A nanobody against an MmcQ/YjbR family DNA-binding protein

A histidine lies on one helix of the target, with an aspartate about a turn away on either side. Its ring can both form hydrogen bonds and rest against other side chains, making it the most distinctive residue of the site considered here. The target is an MmcQ/YjbR family DNA-binding protein from Rhizobiaceae, possibly a single domain of it, and the binder is a nanobody. Every structure and binding effect described here is computed rather than measured.

The target sequence is: MRTEDLEKRALGLPGAVESAHFGKRDFRVGNRIFMSLPEAGRAVVKFTPDQQKLFLETEPGVCAAVPGGWGLKGWTSVYFADADEDIIGHVMDTAWRNVAPKTLIKTTAGD

The starting nanobody is: EVQLVESGGGLVQAGGSLRLSCVASGITLRRYFKAWYRQPPGNERDWVATIYRDRTIYADSVKGRFTVSRDNAKNTLYLQMNSLEPEDTATYYCWDLYDNIWGQGTLVTVSS

Backbone model:
């Protein structure tokens, strides 16, 4: 999956906008970050610890916990370059729903 | 509001079977990740099984004995538990990863 395709998918989510923090690109909804791009080929998303555990078990070649305390809180690296686009879609939808306002959540189909 | 309600727990003898159900209400459950967890008395909640699209994944301790399935028309997740052992005694929870929602649990007691 190319970075351009990742960006288009992120901005296609309801209320999503691009911004930055500490010089790194991020993607937000309701001014909360659901995904960041700290370096080429690696995105970072925020999961709950339980969500992270499941993705690490089911998608170990795509998802890895961010090192240290941020990883313990659920921040997860996503290596999207060689990943299936469908899997990246699930990862991104999960992260977006963790921070999106409920009204926007109701506008997305759960399928 | 979205709720998950587990049912089907009870007392069963070792070697027996139970089928647990988890019914969702509030929204349509056409979600990709659903899981069963269990909490043995006095212990932490442990992962049991996951259904992800058309894949099912099981903890080693339940492989070959437990089967997870889903009926999207009924908004229901199932856990078929066969060859039950006393070590399977726990409160069983269903979990929806997408909305990060837990049920209240159903108690399974396996007697020797």
């Amino acid at each position: 999956m190319r970075t351009e395709d990742l960006e288009k998918r992120a901005l296609g989510l309801p209320g999503a906008v691009e911004s930055a923090h500490f010089g790194k690109r991020d993607f937000r909804v309701g001014n909360r970050i659901f995904m960041s791009l700290p370096e080429a080929g690696r995105a970072v998303v925020k999961f709950t610890p339980d969500q992270q555990k499941l993705f690490l078990e089911t998608e170990p070649g795509v998802c890895a916990a961010v090192p240290g305390g941020w990883g313990l809180k659920g921040w997860t690296s996503v290596y999207f370059a060689d990943a299936d686009e469908d899997i990246i879609g699930h990862v991104m939808d999960t992260a977006w729903r963790n921070v999106a306002p409920k009204t926007l959540i109701k506008t997305t189909a759960g399928d | 509001e979205v709720q998950l309600v587990e049912s089907g727990g009870g007392l069963v003898q070792a070697g027996g079977s139970l089928r647990l159900s988890c019914v969702a209400s509030g929204i349509t459950l056409r979600r990709y990740f659903k899981a069963w967890y269990r909490q043995p008395p006095g212990n932490e909640r442990d992962w049991v099984a996951t259904i992800y699209r058309d894949r099912t994944i099981y903890a080693d301790s339940v492989k070959g004995r437990f089967t997870v399935s889903r009926d999207n028309a009924k908004n229901t997740l199932y856990l078929q538990m066969n060859s039950l052992e006393p070590e399977d005694t726990a409160t069983y929870y269903c979990w929806d990863l997408y909305d990060n929602i837990w049920g209240q649990g159903t108690l399974v007691t396996v007697s020797s």

Residues are numbered sequentially along each chain, not by an antibody scheme. Each mutant is made from, and compared with, the best design up to that point, called the parent sequence. Edited positions always belong to the binder.

The starting nanobody cannot be placed reliably on the target, so its residues have no known partners. The first mutant changes R to Y at position 55, in CDR2. In this binder, the edit reduces predicted binding, and the parent sequence stays. The mutant's placement is also uncertain, so no contact explains the cost of trading a positive charge for an aromatic ring.

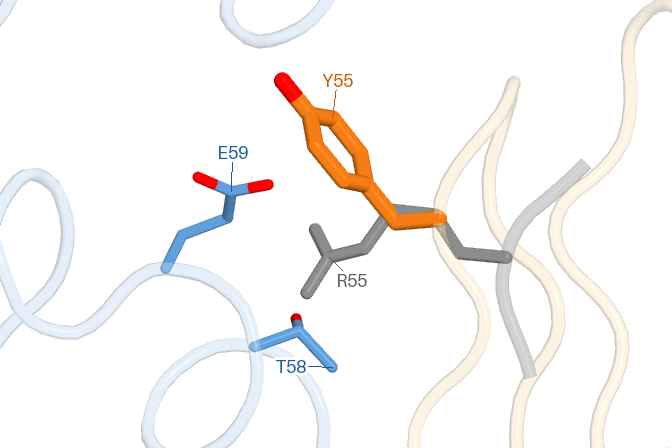
R to Y at binder position 55, with target T58 and E59; in the close-ups the old side chain is gray, the new one orange and the target's residues blue. The close-ups each come from a single predicted structure, whose polar contacts are dashed; only those that persist from model to model count as bonds in the text.

Another mutant changes R to K at position 31, in CDR1, and R to K at position 55. Neither arginine has an established partner. The pair is expected to leave binding about as it is and is not kept. The docking remains unresolved, though retaining both positive charges may be why little changes.

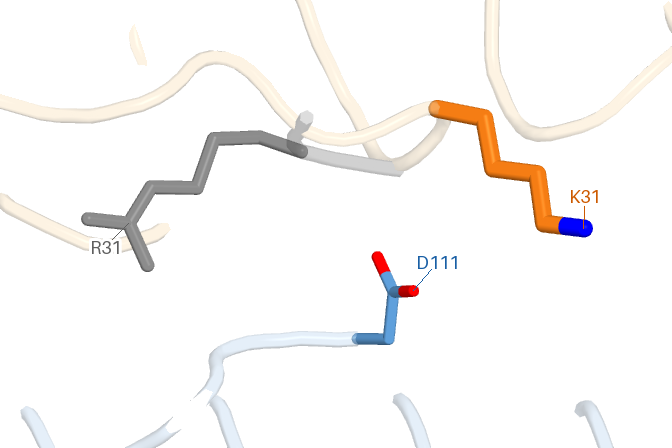
R to K at binder position 31, with target D111 and the old binder laid onto the new pose.

The next edit is R to H at position 30, another CDR1 arginine whose contacts are unknown. In this mutant, the modelled interaction with the target is roughly preserved, and the parent sequence stands. The histidine cannot be assigned a partner either.

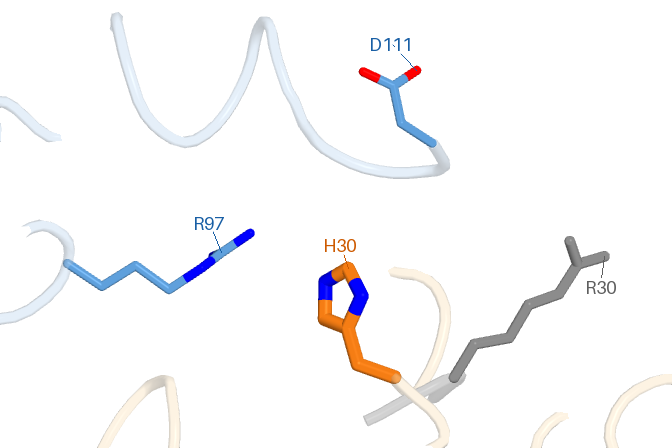
R to H at binder position 30, with target R97 and D111.

The same arginine is then replaced differently, R to L at position 30. Predicted affinity after this edit is essentially unchanged, and the leucine is not adopted. There is still no dependable model of the complex, but similar results for charged, polar and hydrophobic residues suggest that this position matters little at this stage.

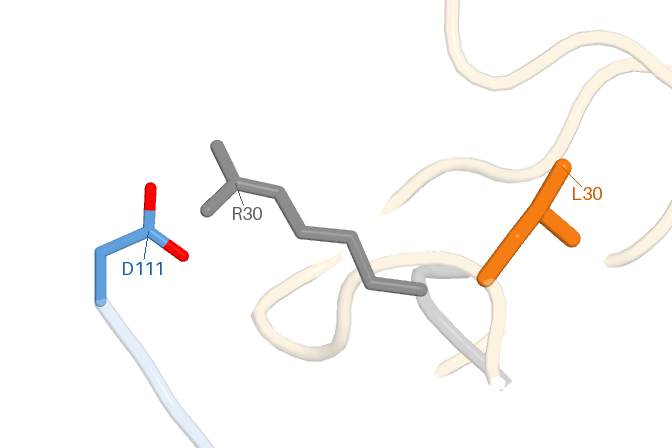
R to L at binder position 30, with target D111.

In CDR3, a mutant changes W to R at position 95, where the tryptophan's contacts are undetermined. Compared with the parent sequence, its predicted binding is worse, and the tryptophan stays. Losing a broad, largely nonpolar ring is a plausible cause, although no trustworthy structure supports that reading.

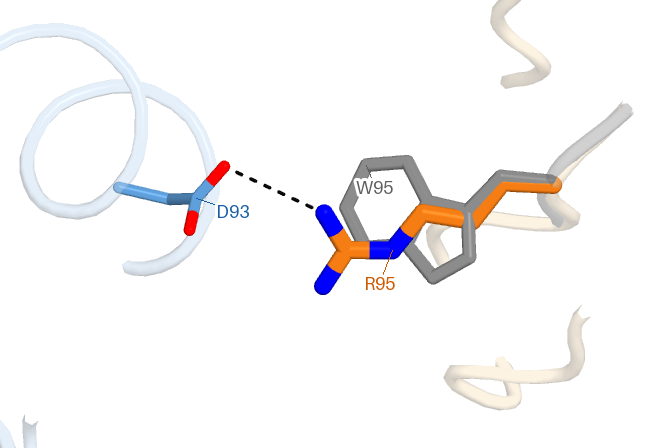
W to R at binder position 95, with target D93 and the old binder laid onto the new pose.

Nearby, L to S at position 97 replaces a leucine that likewise has no defined partner. The computed result is a loss of binding relative to the parent sequence, which is retained. The serine's placement is uncertain too, so a preference for nonpolar side chains here is only a guess.

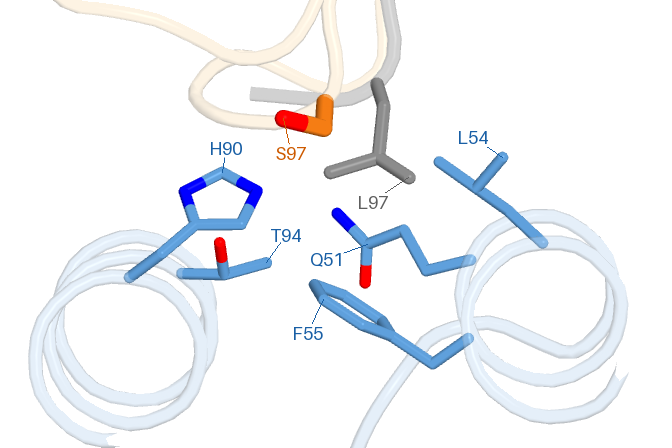
L to S at binder position 97, with target Q51, L54, F55, H90 and T94.

Further along CDR3, D to H at position 99 replaces an aspartate with no known contacts. In this binder, the edit boosts predicted binding, and the mutant becomes the parent sequence. The nanobody now settles into a credible position, with its H99 against target R97. A histidine ring can lie along an arginine side chain, and removing a negative charge may also suit a site rich in acidic residues.

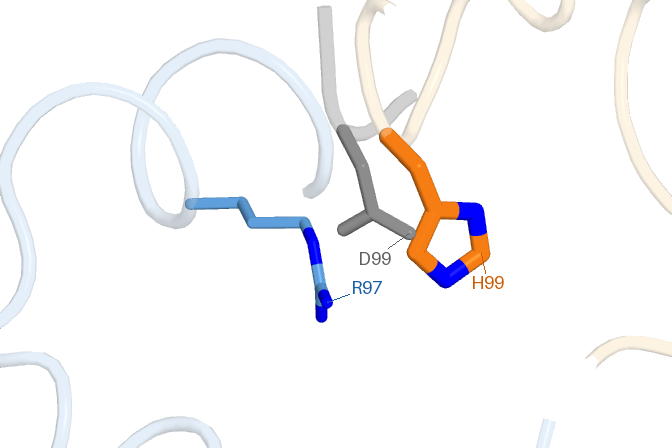
D to H at binder position 99, with target R97.

The following mutant combines F to R at position 33, in CDR1, with T to G at position 50, in CDR2. The phenylalanine rests on target L54 and F55, and the threonine on target L54 and T58. The combination is expected to weaken binding and is set aside. The complex becomes uncertain again. Both edits remove cover from the hydrophobic patch around L54, a likely cause that cannot be divided between them.

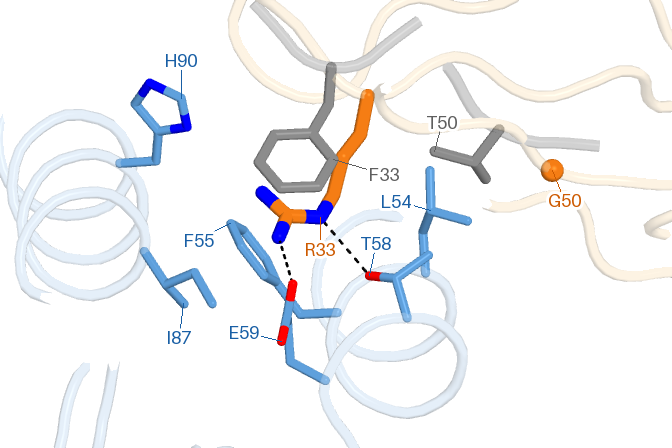
F to R at binder position 33 and T to G at position 50, with target L54, F55, T58, E59, I87 and H90.

Next come Y to Q at position 52, in CDR2, and H to D at position 99. The tyrosine hydrogen-bonds to target D86 and H90, the histidine between the aspartates, and lies against I87 and H90. Binder H99 touches target R97. In this mutant, the modelled interaction is greatly weakened, and neither edit is kept. No reliable placement remains. Restoring the aspartate undoes a favorable edit, and glutamine probably cannot replace the tyrosine's ring, though its share of the loss is unknown.

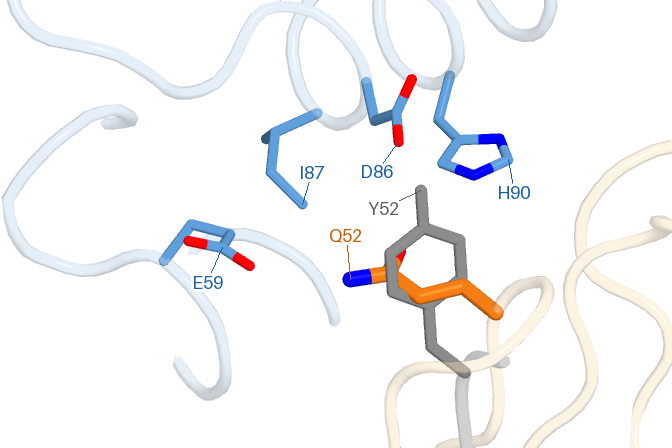
Y to Q at binder position 52, with target E59, D86, I87 and H90.

Another mutant pairs W to G at position 95 with L to N at position 97. The tryptophan covers target D50, Q51 and L54. The leucine touches target Q51, L54, F55 and T94, and its backbone hydrogen-bonds to Q51. Predicted affinity after these edits is sharply reduced, so the parent sequence stays. The docking is no longer dependable. Stripping nonpolar surface from CDR3 is the likely reason, consistent with the earlier single edits at both positions.

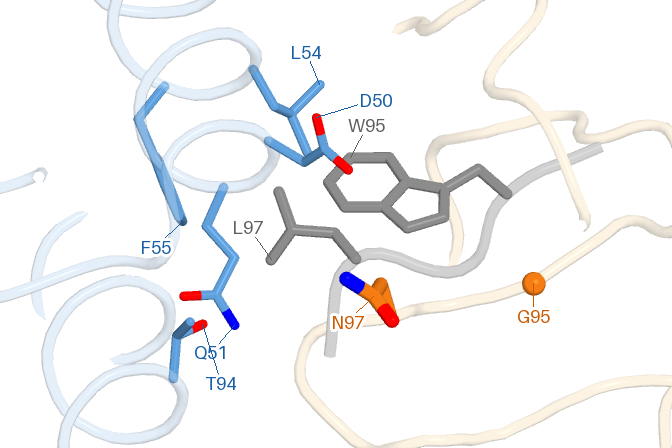
W to G at binder position 95 and L to N at position 97, with target D50, Q51, L54, F55 and T94.

The next pair is F to Y at position 33 and Y to E at position 98, in CDR3. The phenylalanine sits on target L54 and F55, while the tyrosine lies along target D93, T94 and R97. Against the parent sequence, predicted binding is far better, and both edits are carried forward. Binder Y33 keeps the phenylalanine's contacts, reaches target T58, E59 and H90, and hydrogen-bonds to E59. Binder E98 touches and hydrogen-bonds to target H90.

In the framework, binder Y37 now meets target D50 and bonds to its backbone, and binder W47 meets target K53. Binder A35 loses target L54, and binder Y52 loses target I87. Adding hydrogen bonds while keeping a ring over the hydrophobic patch probably explains the gain, but neither edit can be credited alone.

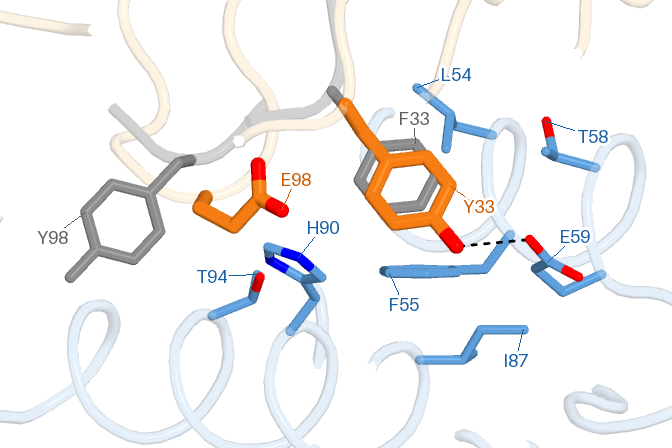
F to Y at binder position 33 and Y to E at position 98, with target L54, F55, T58, E59, I87, H90 and T94.

A further mutant changes Y to N at position 32, in CDR1, and R to Q at position 55. The tyrosine touches target H90 and D111 and hydrogen-bonds to the D111 backbone. The arginine forms a salt bridge with target E59 and bonds to the backbone of T58. The computed result is approximate parity in binding with the parent sequence, which remains in place. Binder N32 hydrogen-bonds to D111, while Q55 finds no lasting partner, and the Y37 and W47 contacts with target D50 and K53 disappear. Compensation may account for the tie: binder R53 gains a salt bridge to E59 and a contact with target I87, and binder Y52 reaches T58.

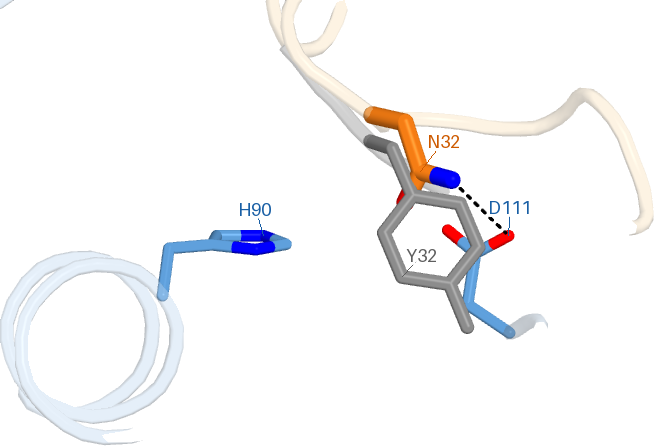
Y to N at binder position 32, with target H90 and D111.

Within CDR2, Y to D at position 52 is combined with R to N at position 53. The tyrosine leans on target H90 and hydrogen-bonds to it, and the arginine forms a salt bridge with target D86. In this binder, the edits reduce predicted binding and are dropped. Binder D52 lies near the similarly charged target E59, N53 makes no persistent contact, and binder E98 no longer rests on H90. Adding a negative charge while removing a positive one probably suits this acidic surface poorly.

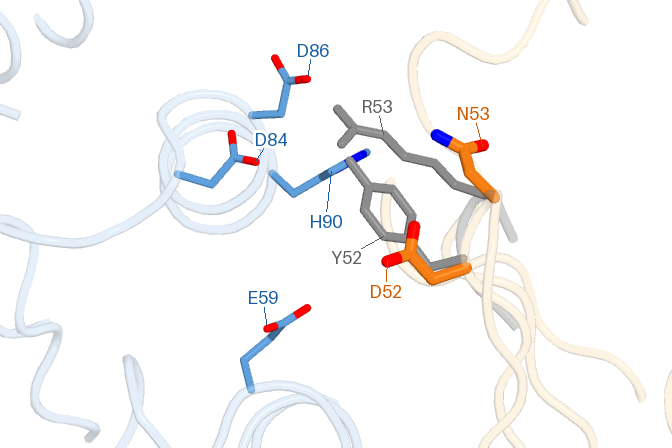
Y to D at binder position 52 and R to N at position 53, with target E59, D84, D86 and H90.

The next mutant carries I to H at position 27, in CDR1, and L to P at position 97. The isoleucine has no consistent contact with the target. The leucine touches target Q51, L54, F55 and T94, with a backbone hydrogen bond to Q51. These edits are expected to improve binding greatly, and the mutant becomes the parent sequence. Binder H27 reaches target D111, and P97 keeps the Q51 bond and the L54 contact. Binder E98 now lies against target D93 and T94 instead of H90, though it still hydrogen-bonds to the histidine. Binder Y33 and Y37 stop resting on target L54 and D50, respectively.

The contacts alone do not explain so large a gain, especially with E98 near the negative charge of D93. Proline is nonpolar, unlike the serine and asparagine tried here, and may stiffen CDR3 in a useful shape, but its effect cannot be separated from that of H27.

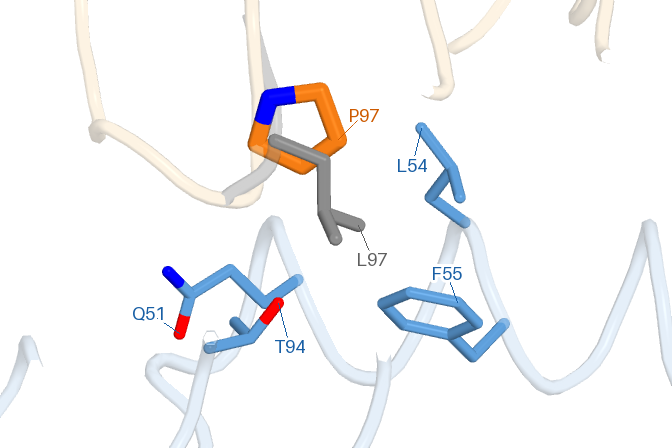
L to P at binder position 97, with target Q51, L54, F55 and T94.

Another combination is Y to E at position 33 with R to A at position 53. The tyrosine contacts target F55, T58, E59 and H90 and hydrogen-bonds to E59, while the arginine lies against target D86 in a salt bridge. In this mutant, the modelled interaction is severely weakened, and the parent sequence is kept. The nanobody can no longer be placed with assurance. The likely reason is that a ring beside E59 gives way to a repelling charge just as the salt bridge is removed.

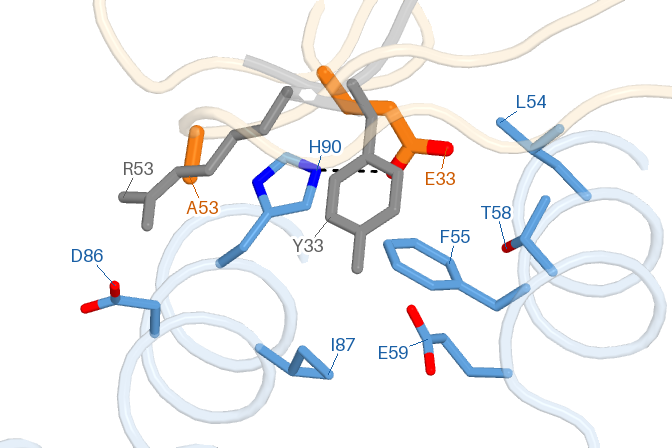
Y to E at binder position 33 and R to A at position 53, with target L54, F55, T58, E59, D86, I87 and H90.

R to A at position 53 is then paired with E to N at position 98. The arginine bridges to target D86, and the glutamate hydrogen-bonds to target H90 while touching D93 and T94. Predicted affinity after these edits is reduced, and both are discarded. Binder A53 has no stable partner, and N98 hydrogen-bonds to T94 instead of H90. Binder Y37 and T50 lose their hydrogen bonds to target D50 and T58, and binder W47 leaves target K53. Any relief of repulsion from D93 apparently fails to offset these losses. Every mutant lacking R53 fares worse, which suggests that its salt bridge matters, although it is never edited alone.

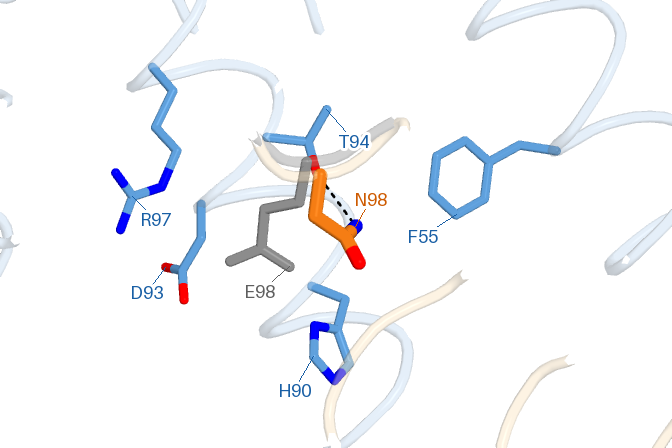
E to N at binder position 98, with target F55, H90, D93, T94 and R97.

A mutant then joins I to E at position 57, in CDR2, with N to H at position 100, in CDR3. The isoleucine rests on target T58, and the asparagine only grazes target Q51. Compared with the parent sequence, predicted binding is far worse, and the edits are not kept. The resulting complex is too uncertain to read. A glutamate near target E57 and E59 may be repelled, but the histidine could also contribute.

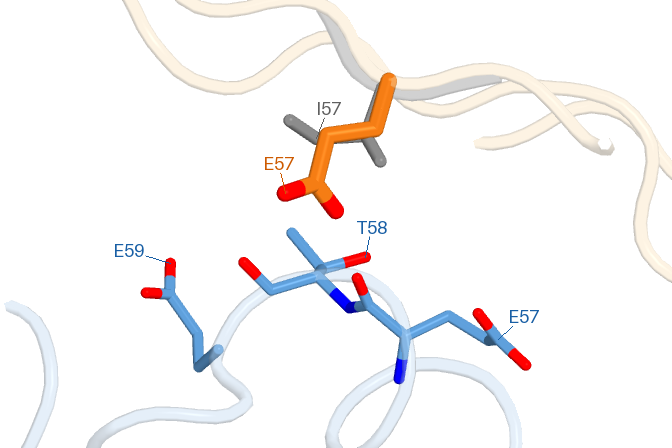
I to E at binder position 57, with target E57, T58 and E59 and the mutant laid onto the earlier design's pose.

The best design overall carries I to H at position 27, F to Y at position 33, L to P at position 97, Y to E at position 98 and D to H at position 99. It is predicted to bind far better than the starting nanobody, through a confidently modelled interface.

Its sequence is: EVQLVESGGGLVQAGGSLRLSCVASGHTLRRYYKAWYRQPPGNERDWVATIYRDRTIYADSVKGRFTVSRDNAKNTLYLQMNSLEPEDTATYYCWDPEHNIWGQGTLVTVSS

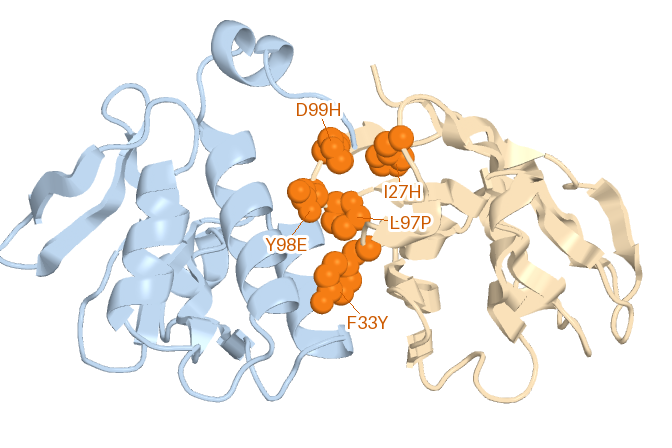
The whole final complex, with the target pale blue, the binder pale orange and the side chains that differ from the start as orange spheres.

For this target, the predictions favor a binder that covers the helical patch at L54, F55 and T58 with rings and nonpolar surface. Binder Y33, T50, I57, W95 and P97 supply that cover, with Y33 also hydrogen-bonding to target E59 and the P97 backbone to target Q51. Target H90 is best met by aromatic rings and hydrogen-bond partners, here binder Y32, Y33, Y52, E98 and the backbone of R31. A histidine at binder position 99 suits target R97 better than an aspartate, the only gain traced to a single edit.

Around this core, the models pair binder arginines with target acids: R53 with D86, R55 with E59, R31 with D111 and framework R45 with D50. Of these, R53 has the most support, while positions 30, 31, 32 and 55 tolerate some substitutions. The predictions argue against small polar or charged replacements for the residues covering the hydrophobic patch, and against new acidic side chains at binder positions 33, 52 and 57, near target E59. The acid that is added and kept, binder E98, has a hydrogen-bond partner in target H90.